# Side-chain swaps in a minibinder against a *Peribacillus* DUF4915 protein

The target was a DUF4915 domain-containing protein from *Peribacillus*, possibly a single domain of it.

Target sequence: MILEYSLQERKVVKICHDKLLQPHSVLHYDNKIFYCVSGEFLVKRNEEDIFKCLGYTRGLAVRNQTLFVGQSESRQIPVLLNKHTNILLDCGIYVHDISTKLSSFIHIPSEEIYGILVI

Starting minibinder: GRRINRALIEVNDRDRIEGVNLPVYPDDGLDEDAVPVMVYIPLGGLTPDEVARDAAGLVSHVKNPRVRRKAARELRDIARAVRDALARLNQ

Predicted complex (target, then binder):
């Protein structure tokens, strides 16, 4: 699940999303909540699936209509093979246009991506 | 400007915290036009009690000491609030 905590009220004030398998990389952008559901190979914006791939999603950045999504070799591959037929193990970053749904992939010679920062 | 007063918390299907996205205002928000430092804290599936106990170590990647100290305090409070929220959901 994704929870919202109020710094003023000093408590959890909202359960934004529920029943998420391995949520990662949550951020707030343009009054929306973006996050990876790593085990489902997804990126969500609020309740909407805005990006799907064939690999473990972790690392997320948004600028305008461009989504940057990390894919990595998950150490949980044996478990993920019980759920998914095909798994891409290539480590890299998807550059995805939310409006056109076109993507490119930049290979990174590494095993895992934990985060993406756009400056 | 509009201030960001909400932290976002990732909780997995085993009620463990995967990460926290936390706005930190270095000067306690005295300037209403101030932009917060957004601190993402990857936690890797810790219980709320583990997060509260280890908060200072969990923000050690934050280089600015003032931001780091505030993030540790807020993370402790967030972890306790998440524990309380999960307890209410499980009653």
């Amino acid at each position: 699940m994704i929870l919202e905590y109020s710094l003023q009220e000093r408590k959890v004030v909202k359960i934004c999303h529920d029943k998420l398998l391995q949520p990662h990389s949550v951020l707030h952008y343009d009054n929306k909540i973006f996050y990876c559901v790593s085990g489902e190979f997804l990126v969500k914006r609020n309740e909407e699936d805005i990006f799907k791939c064939l690999g473990y999603t972790r690392g997320l950045a948004v600028r305008n209509q461009t989504l940057f999504v990390g894919q990595s070799e998950s150490r949980q591959i044996p478990v993920l093979l019980n759920k998914h037929t095909n798994i891409l193990l290539d480590c890299g970053i998807y550059v995805h246009d939310i409006s056109t749904k076109l993507s490119s992939f930049i290979h990174i010679p590494s095993e895992e991506i934990y985060g993406i920062l756009v400056i | 400007g509009r201030r960001i007063n909400r932290a976002l918390i990732e909780v997995n299907d085993r009620d463990r915290i995967e990460g926290v996205n936390l706005p930190v205002y270095p000067d306690d928000g005295l300037d209403e036009d101030a932009v917060p430092v957004m601190v993402y804290i990857p936690l890797g599936g810790l219980t709320p009690d583990e997060v509260a106990r280890d908060a200072a170590g969990l923000v050690s990647h934050v280089k600015n000491p003032r931001v780091r100290r505030k993030a540790a305090r807020e993370l402790r409070d967030i972890a306790r609030a998440v524990r309380d929220a999960l307890a209410r959901l499980n009653q």

All structures and binding outcomes described here came from computation, and none was measured.

## The binder's strands

The first mutant, P42Q, was predicted to bind about as tightly as the starting design. Proline, in the binder's third strand, had only grazed target R58, whereas glutamine formed a hydrogen bond to the backbone of target Y114. Elsewhere, binder R2 lost its hydrogen bond to target N31, and binder R6 its packing against target S6. The new bond brought no net benefit, and the starting sequence remained the working design.

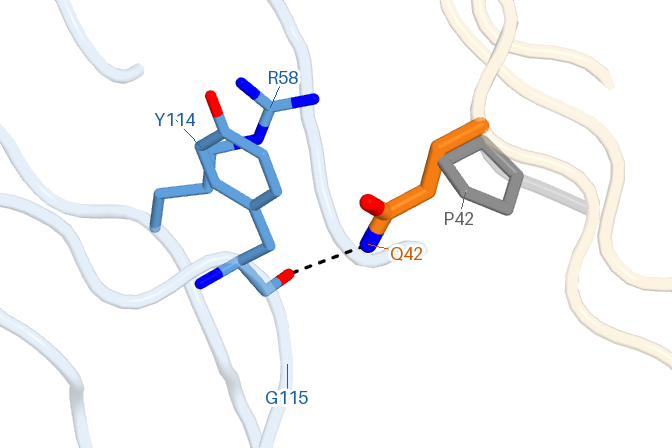
P42Q beside target R58, Y114 and G115, with the old side chain in gray, the new one in orange and target residues in blue. Throughout, dashed lines are the polar contacts of just the one model drawn; the discussion ignores those that don't recur across predictions.

With L8Y, the binder was predicted to bind more tightly. Position 8 lay in the first strand, which paired through its backbone with the target's N-terminal strand. Leucine had rested against target E4, V26, L27, H28 and I33. Tyrosine gave up L27 but kept the others, reached C16 and formed a hydrogen bond to E4. A ring with a polar tip plausibly suited this patch, where nonpolar side chains lay beside a carboxylate. Neighbouring contacts also shifted: binder R6, for example, gained a hydrogen bond to target S6 and left target V13. This mutant became the working design.

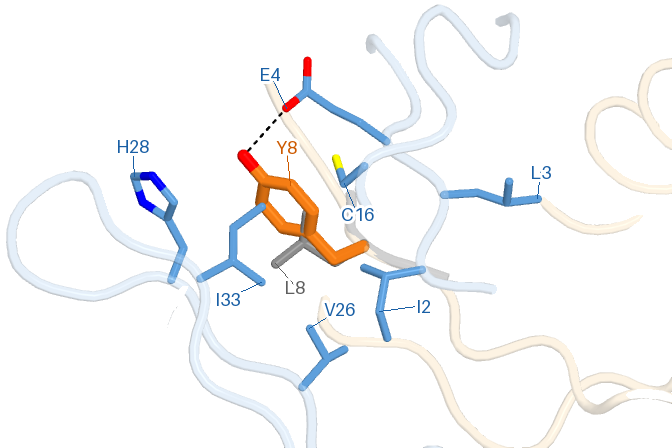
L8Y among target E4, C16, V26, H28 and I33.

Weaker binding was predicted for L22Y, a swap in the second strand. Tyrosine settled against target L7, which leucine had scarcely reached, but the surrounding interface rearranged. Binder N21 moved its hydrogen bond from the backbone of target V26 to that of H28, and binder I9 exchanged its side-chain contact with target L3 for one with Y5. The salt bridge from binder E74 to target R10 also disappeared. Accommodating the ring may have cost more than its contact returned, and L22 was kept.

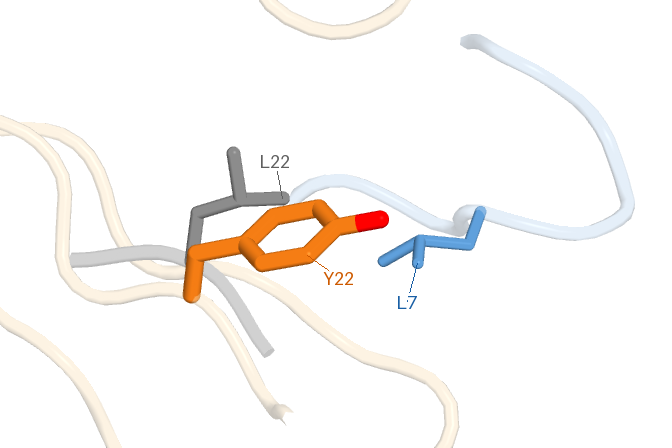
L22Y next to target L7.

R6K left predicted binding essentially unchanged. Like arginine, lysine at this first-strand position lay against target E4 and S6 and formed a salt bridge with E4, although it lacked the hydrogen bond to S6. That bond therefore seemed dispensable when the positive charge was preserved. The working design retained arginine.

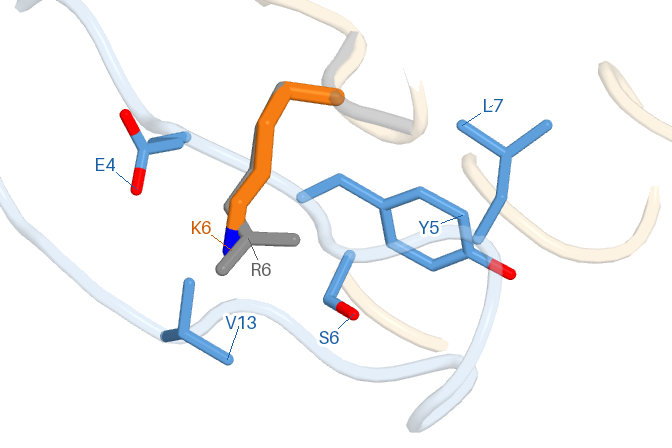
R6K with target E4, S6 and V13.

The I9L mutant was predicted to bind more tightly than the working design. Both residues made a backbone hydrogen bond to target L3 and packed against it, and the only change elsewhere was that binder E10 lost its packing against target S25. The contacts thus did not explain the gain, although moving the side-chain branch farther from the backbone may have improved the fit. The swap was carried forward alongside L8Y.

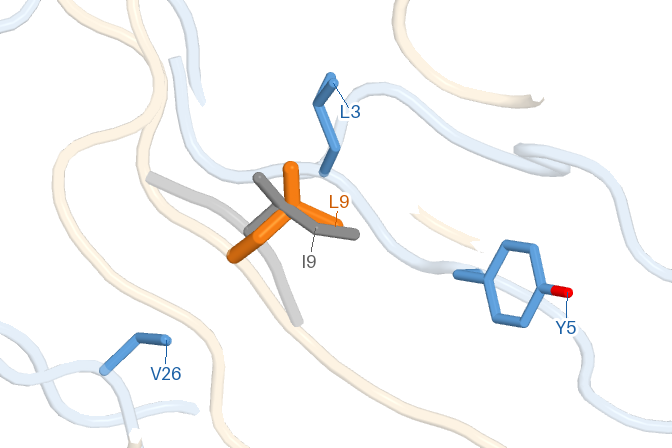
I9L near target L3, Y5 and V26.

E18R was predicted to bind far more weakly. Glutamate, in the second strand, had lain against H24 in a target loop and formed a hydrogen bond with it. The mutant could not be placed on the target with any confidence, so its contacts could not be compared. Histidine can donate a hydrogen bond to a carboxylate, and a positively charged side chain presumably could not fill that role. The swap was rejected.

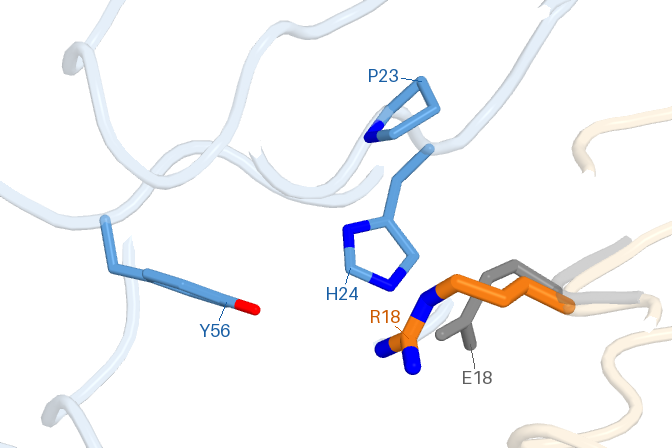
E18R in the vicinity of target P23, H24 and Y56.

Y8L, which restored the original leucine while keeping L9, was predicted to bind more weakly. Leucine recovered its contact with target L27 but lost the hydrogen bond to E4 and the reach to C16. Binder R6 shifted from target S6 to V13, and binder L86 came against target M1. The benefit of tyrosine therefore held with either isoleucine or leucine beside it, and Y8 stayed.

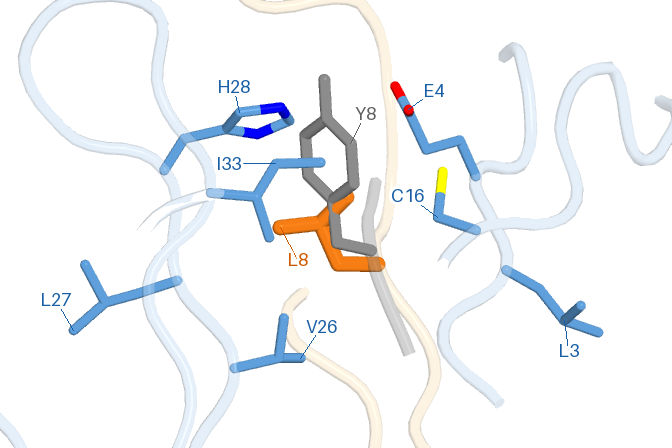
Y8L surrounded by target E4, C16, V26, L27, H28 and I33.

## The second helix and the flanks of the first strand

Predicted binding became much weaker with I78Q. In the binder's second helix, isoleucine had packed against target Y5, and glutamine still touched that residue. However, binder L9 lost its side-chain contact with target L3, binder L89 left target M1, and binder N5 lost its hydrogen bond to target Q8, while binder Y8 gained a contact with target I2. A polar amide was probably a poor partner for the aromatic ring, and it may have unsettled the helix along the target strand. Isoleucine was retained.

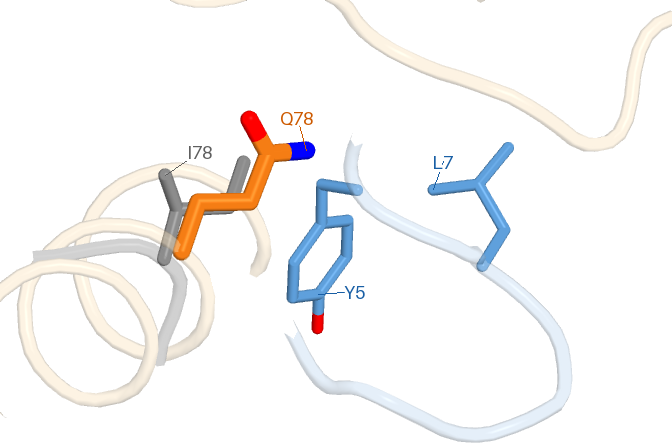
I78Q beside target Y5 and L7.

The N12S mutant was predicted to bind about as well as the working design. Asparagine, at the end of the first strand, had only brushed target P23, and serine made no persistent contact with the target. Binder Y8 also lost its contact with target C16. Position 12 appeared to contribute little, and the swap was not adopted.

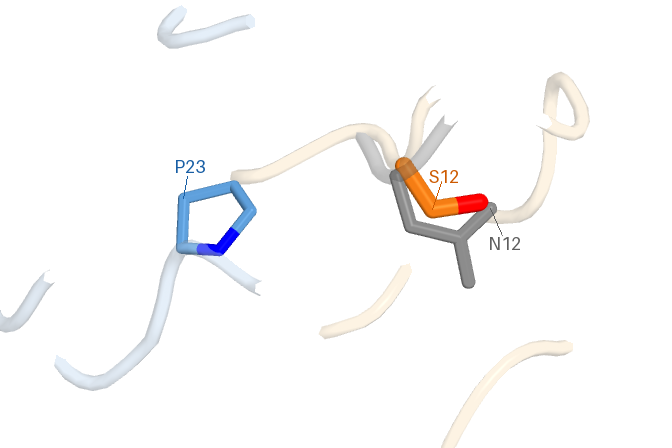
N12S near target P23.

N5D likewise made no appreciable difference to predicted binding. In the loop leading into the first strand, asparagine had formed a backbone hydrogen bond with target L7 and a further bond to target Q8. Aspartate kept the L7 bond, formed hydrogen bonds to target S6 and the backbone of Q8, and lay against both residues. Binder R6 also regained target V13. Polar groups must shed water to pair with each other, which may explain why the added contacts brought no gain. The working design kept N5.

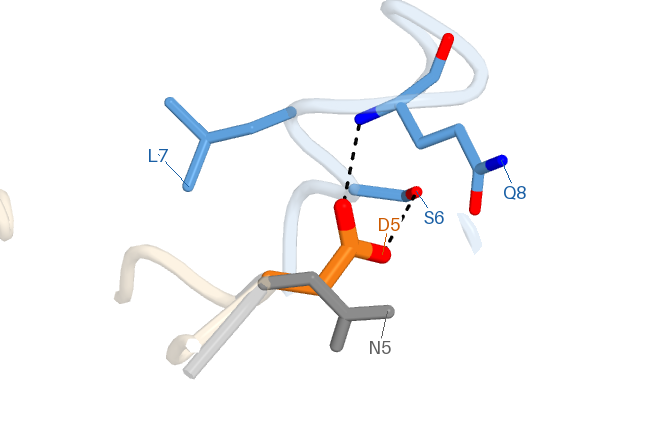
N5D alongside target S6, L7 and Q8.

For L89I, near the end of the second helix, predicted binding was again about the same. Leucine had touched target M1 and I15, whereas isoleucine reached only I15, and binder Y8 again slipped away from target C16. Neither lost contact seemed essential, and either aliphatic side chain served here. Leucine remained in place.

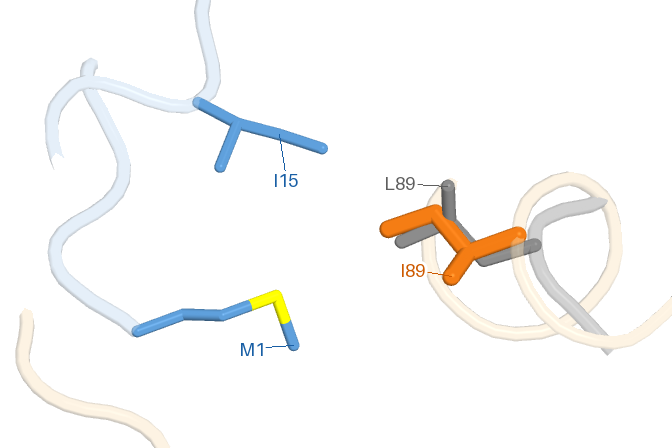
L89I with target M1 and I15.

The I4R mutant was predicted to bind more weakly. Isoleucine, in the loop before the first strand, had made no lasting contact with the target, and arginine came only marginally within reach of target H28. These contacts did not account for the loss. The swap may have affected the binder's own loop or placed a positive charge unfavourably, and it was not kept.

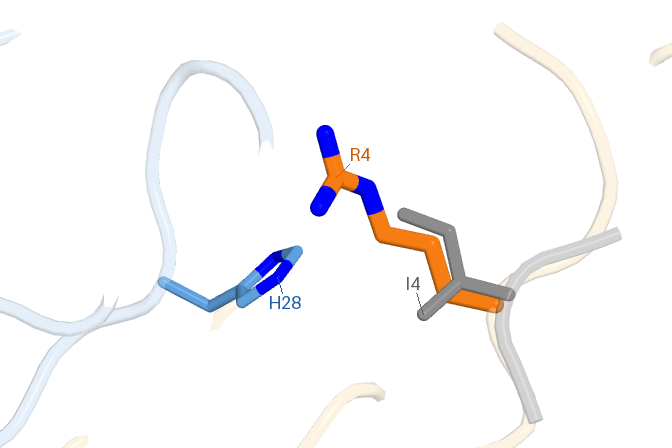
I4R close to target H28.

## The H24 loop and the strand pairing

E18K was predicted to bind far more weakly than the working design. Lysine still lay against target H24 but did not reproduce the hydrogen bond made by glutamate. Binder N5 lost its bond to target Q8 and binder L89 its contact with target M1, while binder E10 gained packing against target S25. Taken with E18R, the result suggested that this site needed a hydrogen-bond acceptor, disfavoured positive charge, or both. Glutamate was retained.

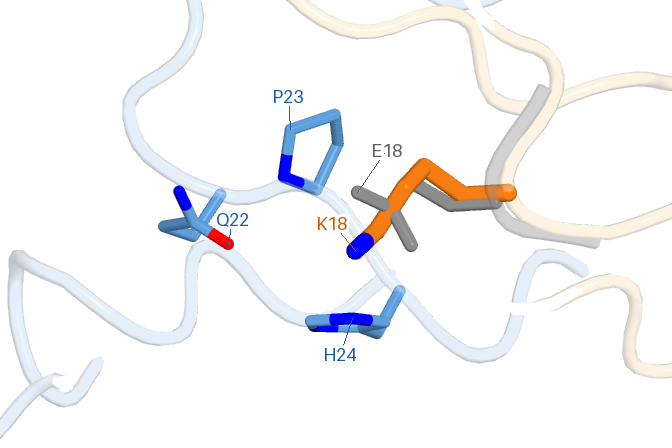
E18K beside target Q22, P23 and H24.

Much weaker binding was also predicted for A7I, in the first strand. Isoleucine preserved alanine's backbone hydrogen bond and packing with target Y5, and it extended to target L7. Around it, binder N5 shifted its hydrogen bond to the backbone of target Q8, binder R6 lost its bond to target S6 while gaining V13, and binder N21 lost its packing against target V26. The branched side chain was probably too bulky for a space that alanine fitted, so A7 stayed.

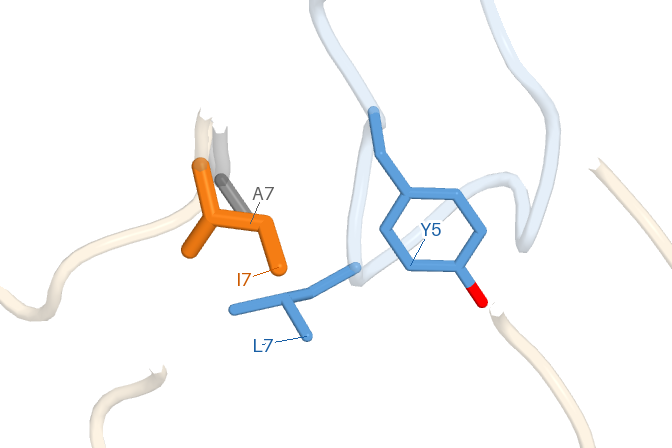
A7I against target Y5 and L7.

With Y8N, the binder was predicted to bind far more weakly. Asparagine touched only target V26, giving up tyrosine's hydrogen bond to E4 and its packing against E4, C16, H28 and I33. Binder N5 also lost its bond to target Q8. Although an amide can form hydrogen bonds, this one was apparently too short to reach E4 and too small and polar to cover the patch. The swap was discarded.

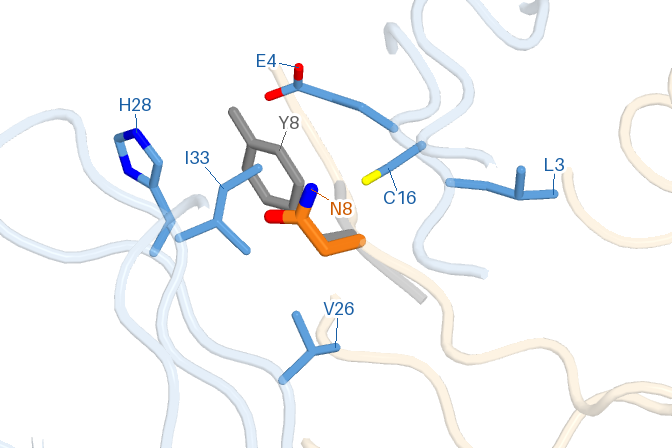
Y8N facing target E4, C16, V26, H28 and I33.

The Y8W mutant was predicted to bind about as tightly as the working design. Tryptophan maintained the hydrogen bond to target E4 and the packing against E4, V26, H28 and I33. The contact with target C16 and the bond from binder N5 to target Q8 were lost without evident cost. Tyrosine and tryptophan both carry a hydrogen-bond donor on a large ring, which plausibly explained their advantage over leucine and asparagine. Tyrosine remained in the working design.

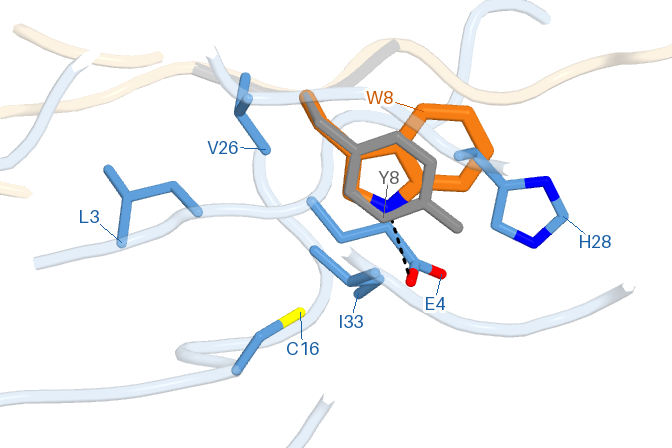
Y8W among target E4, C16, V26, H28 and I33.

## What the target wants from a binder

The best design overall was L8Y+I9L. It was predicted to bind far more tightly than the starting design, and its interface was modelled with confidence.

Final minibinder: GRRINRAYLEVNDRDRIEGVNLPVYPDDGLDEDAVPVMVYIPLGGLTPDEVARDAAGLVSHVKNPRVRRKAARELRDIARAVRDALARLNQ

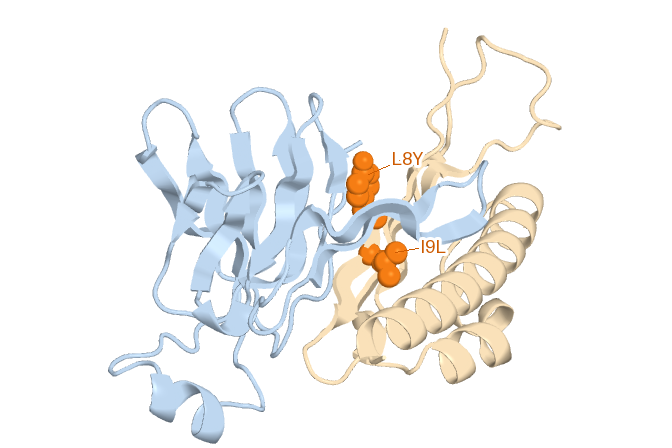
The whole final complex, with the target in pale blue, the binder in pale orange and the side chains changed by L8Y+I9L as orange spheres.

The predictions favoured a binder that paired with the target's N-terminal strand, with binder positions 5, 7, 9 and 11 making backbone hydrogen bonds to target L7, Y5, L3 and M1, respectively. Along this stretch they favoured a small side chain at position 7, an aromatic donor to target E4 at position 8, and leucine over isoleucine at position 9. Either arginine or lysine supplied the salt bridge from position 6 to target E4.

Beyond that strand, the predictions favoured glutamate at binder position 18 for target H24, and a hydrophobic side chain at position 78 for target Y5. Binder E10, N21 and Y40 bonded to the backbone of the target loop at S25 and V26, and binder E74 and D77 formed salt bridges with target R10, but none of these was swapped, so their importance remained untested. Binder positions 5, 12, 42 and 89 tolerated the swaps tried without gaining from them.

The changes to avoid, according to the predictions, were positive charge at binder position 18, a polar side chain at 78, added bulk at 7 and a small polar residue at 8. Tyrosine at 22 and arginine at 4 carried lesser penalties. Added contacts alone were a poor guide to predicted affinity, which seemed to depend more on whether a side chain suited its site and left the neighbouring interactions intact.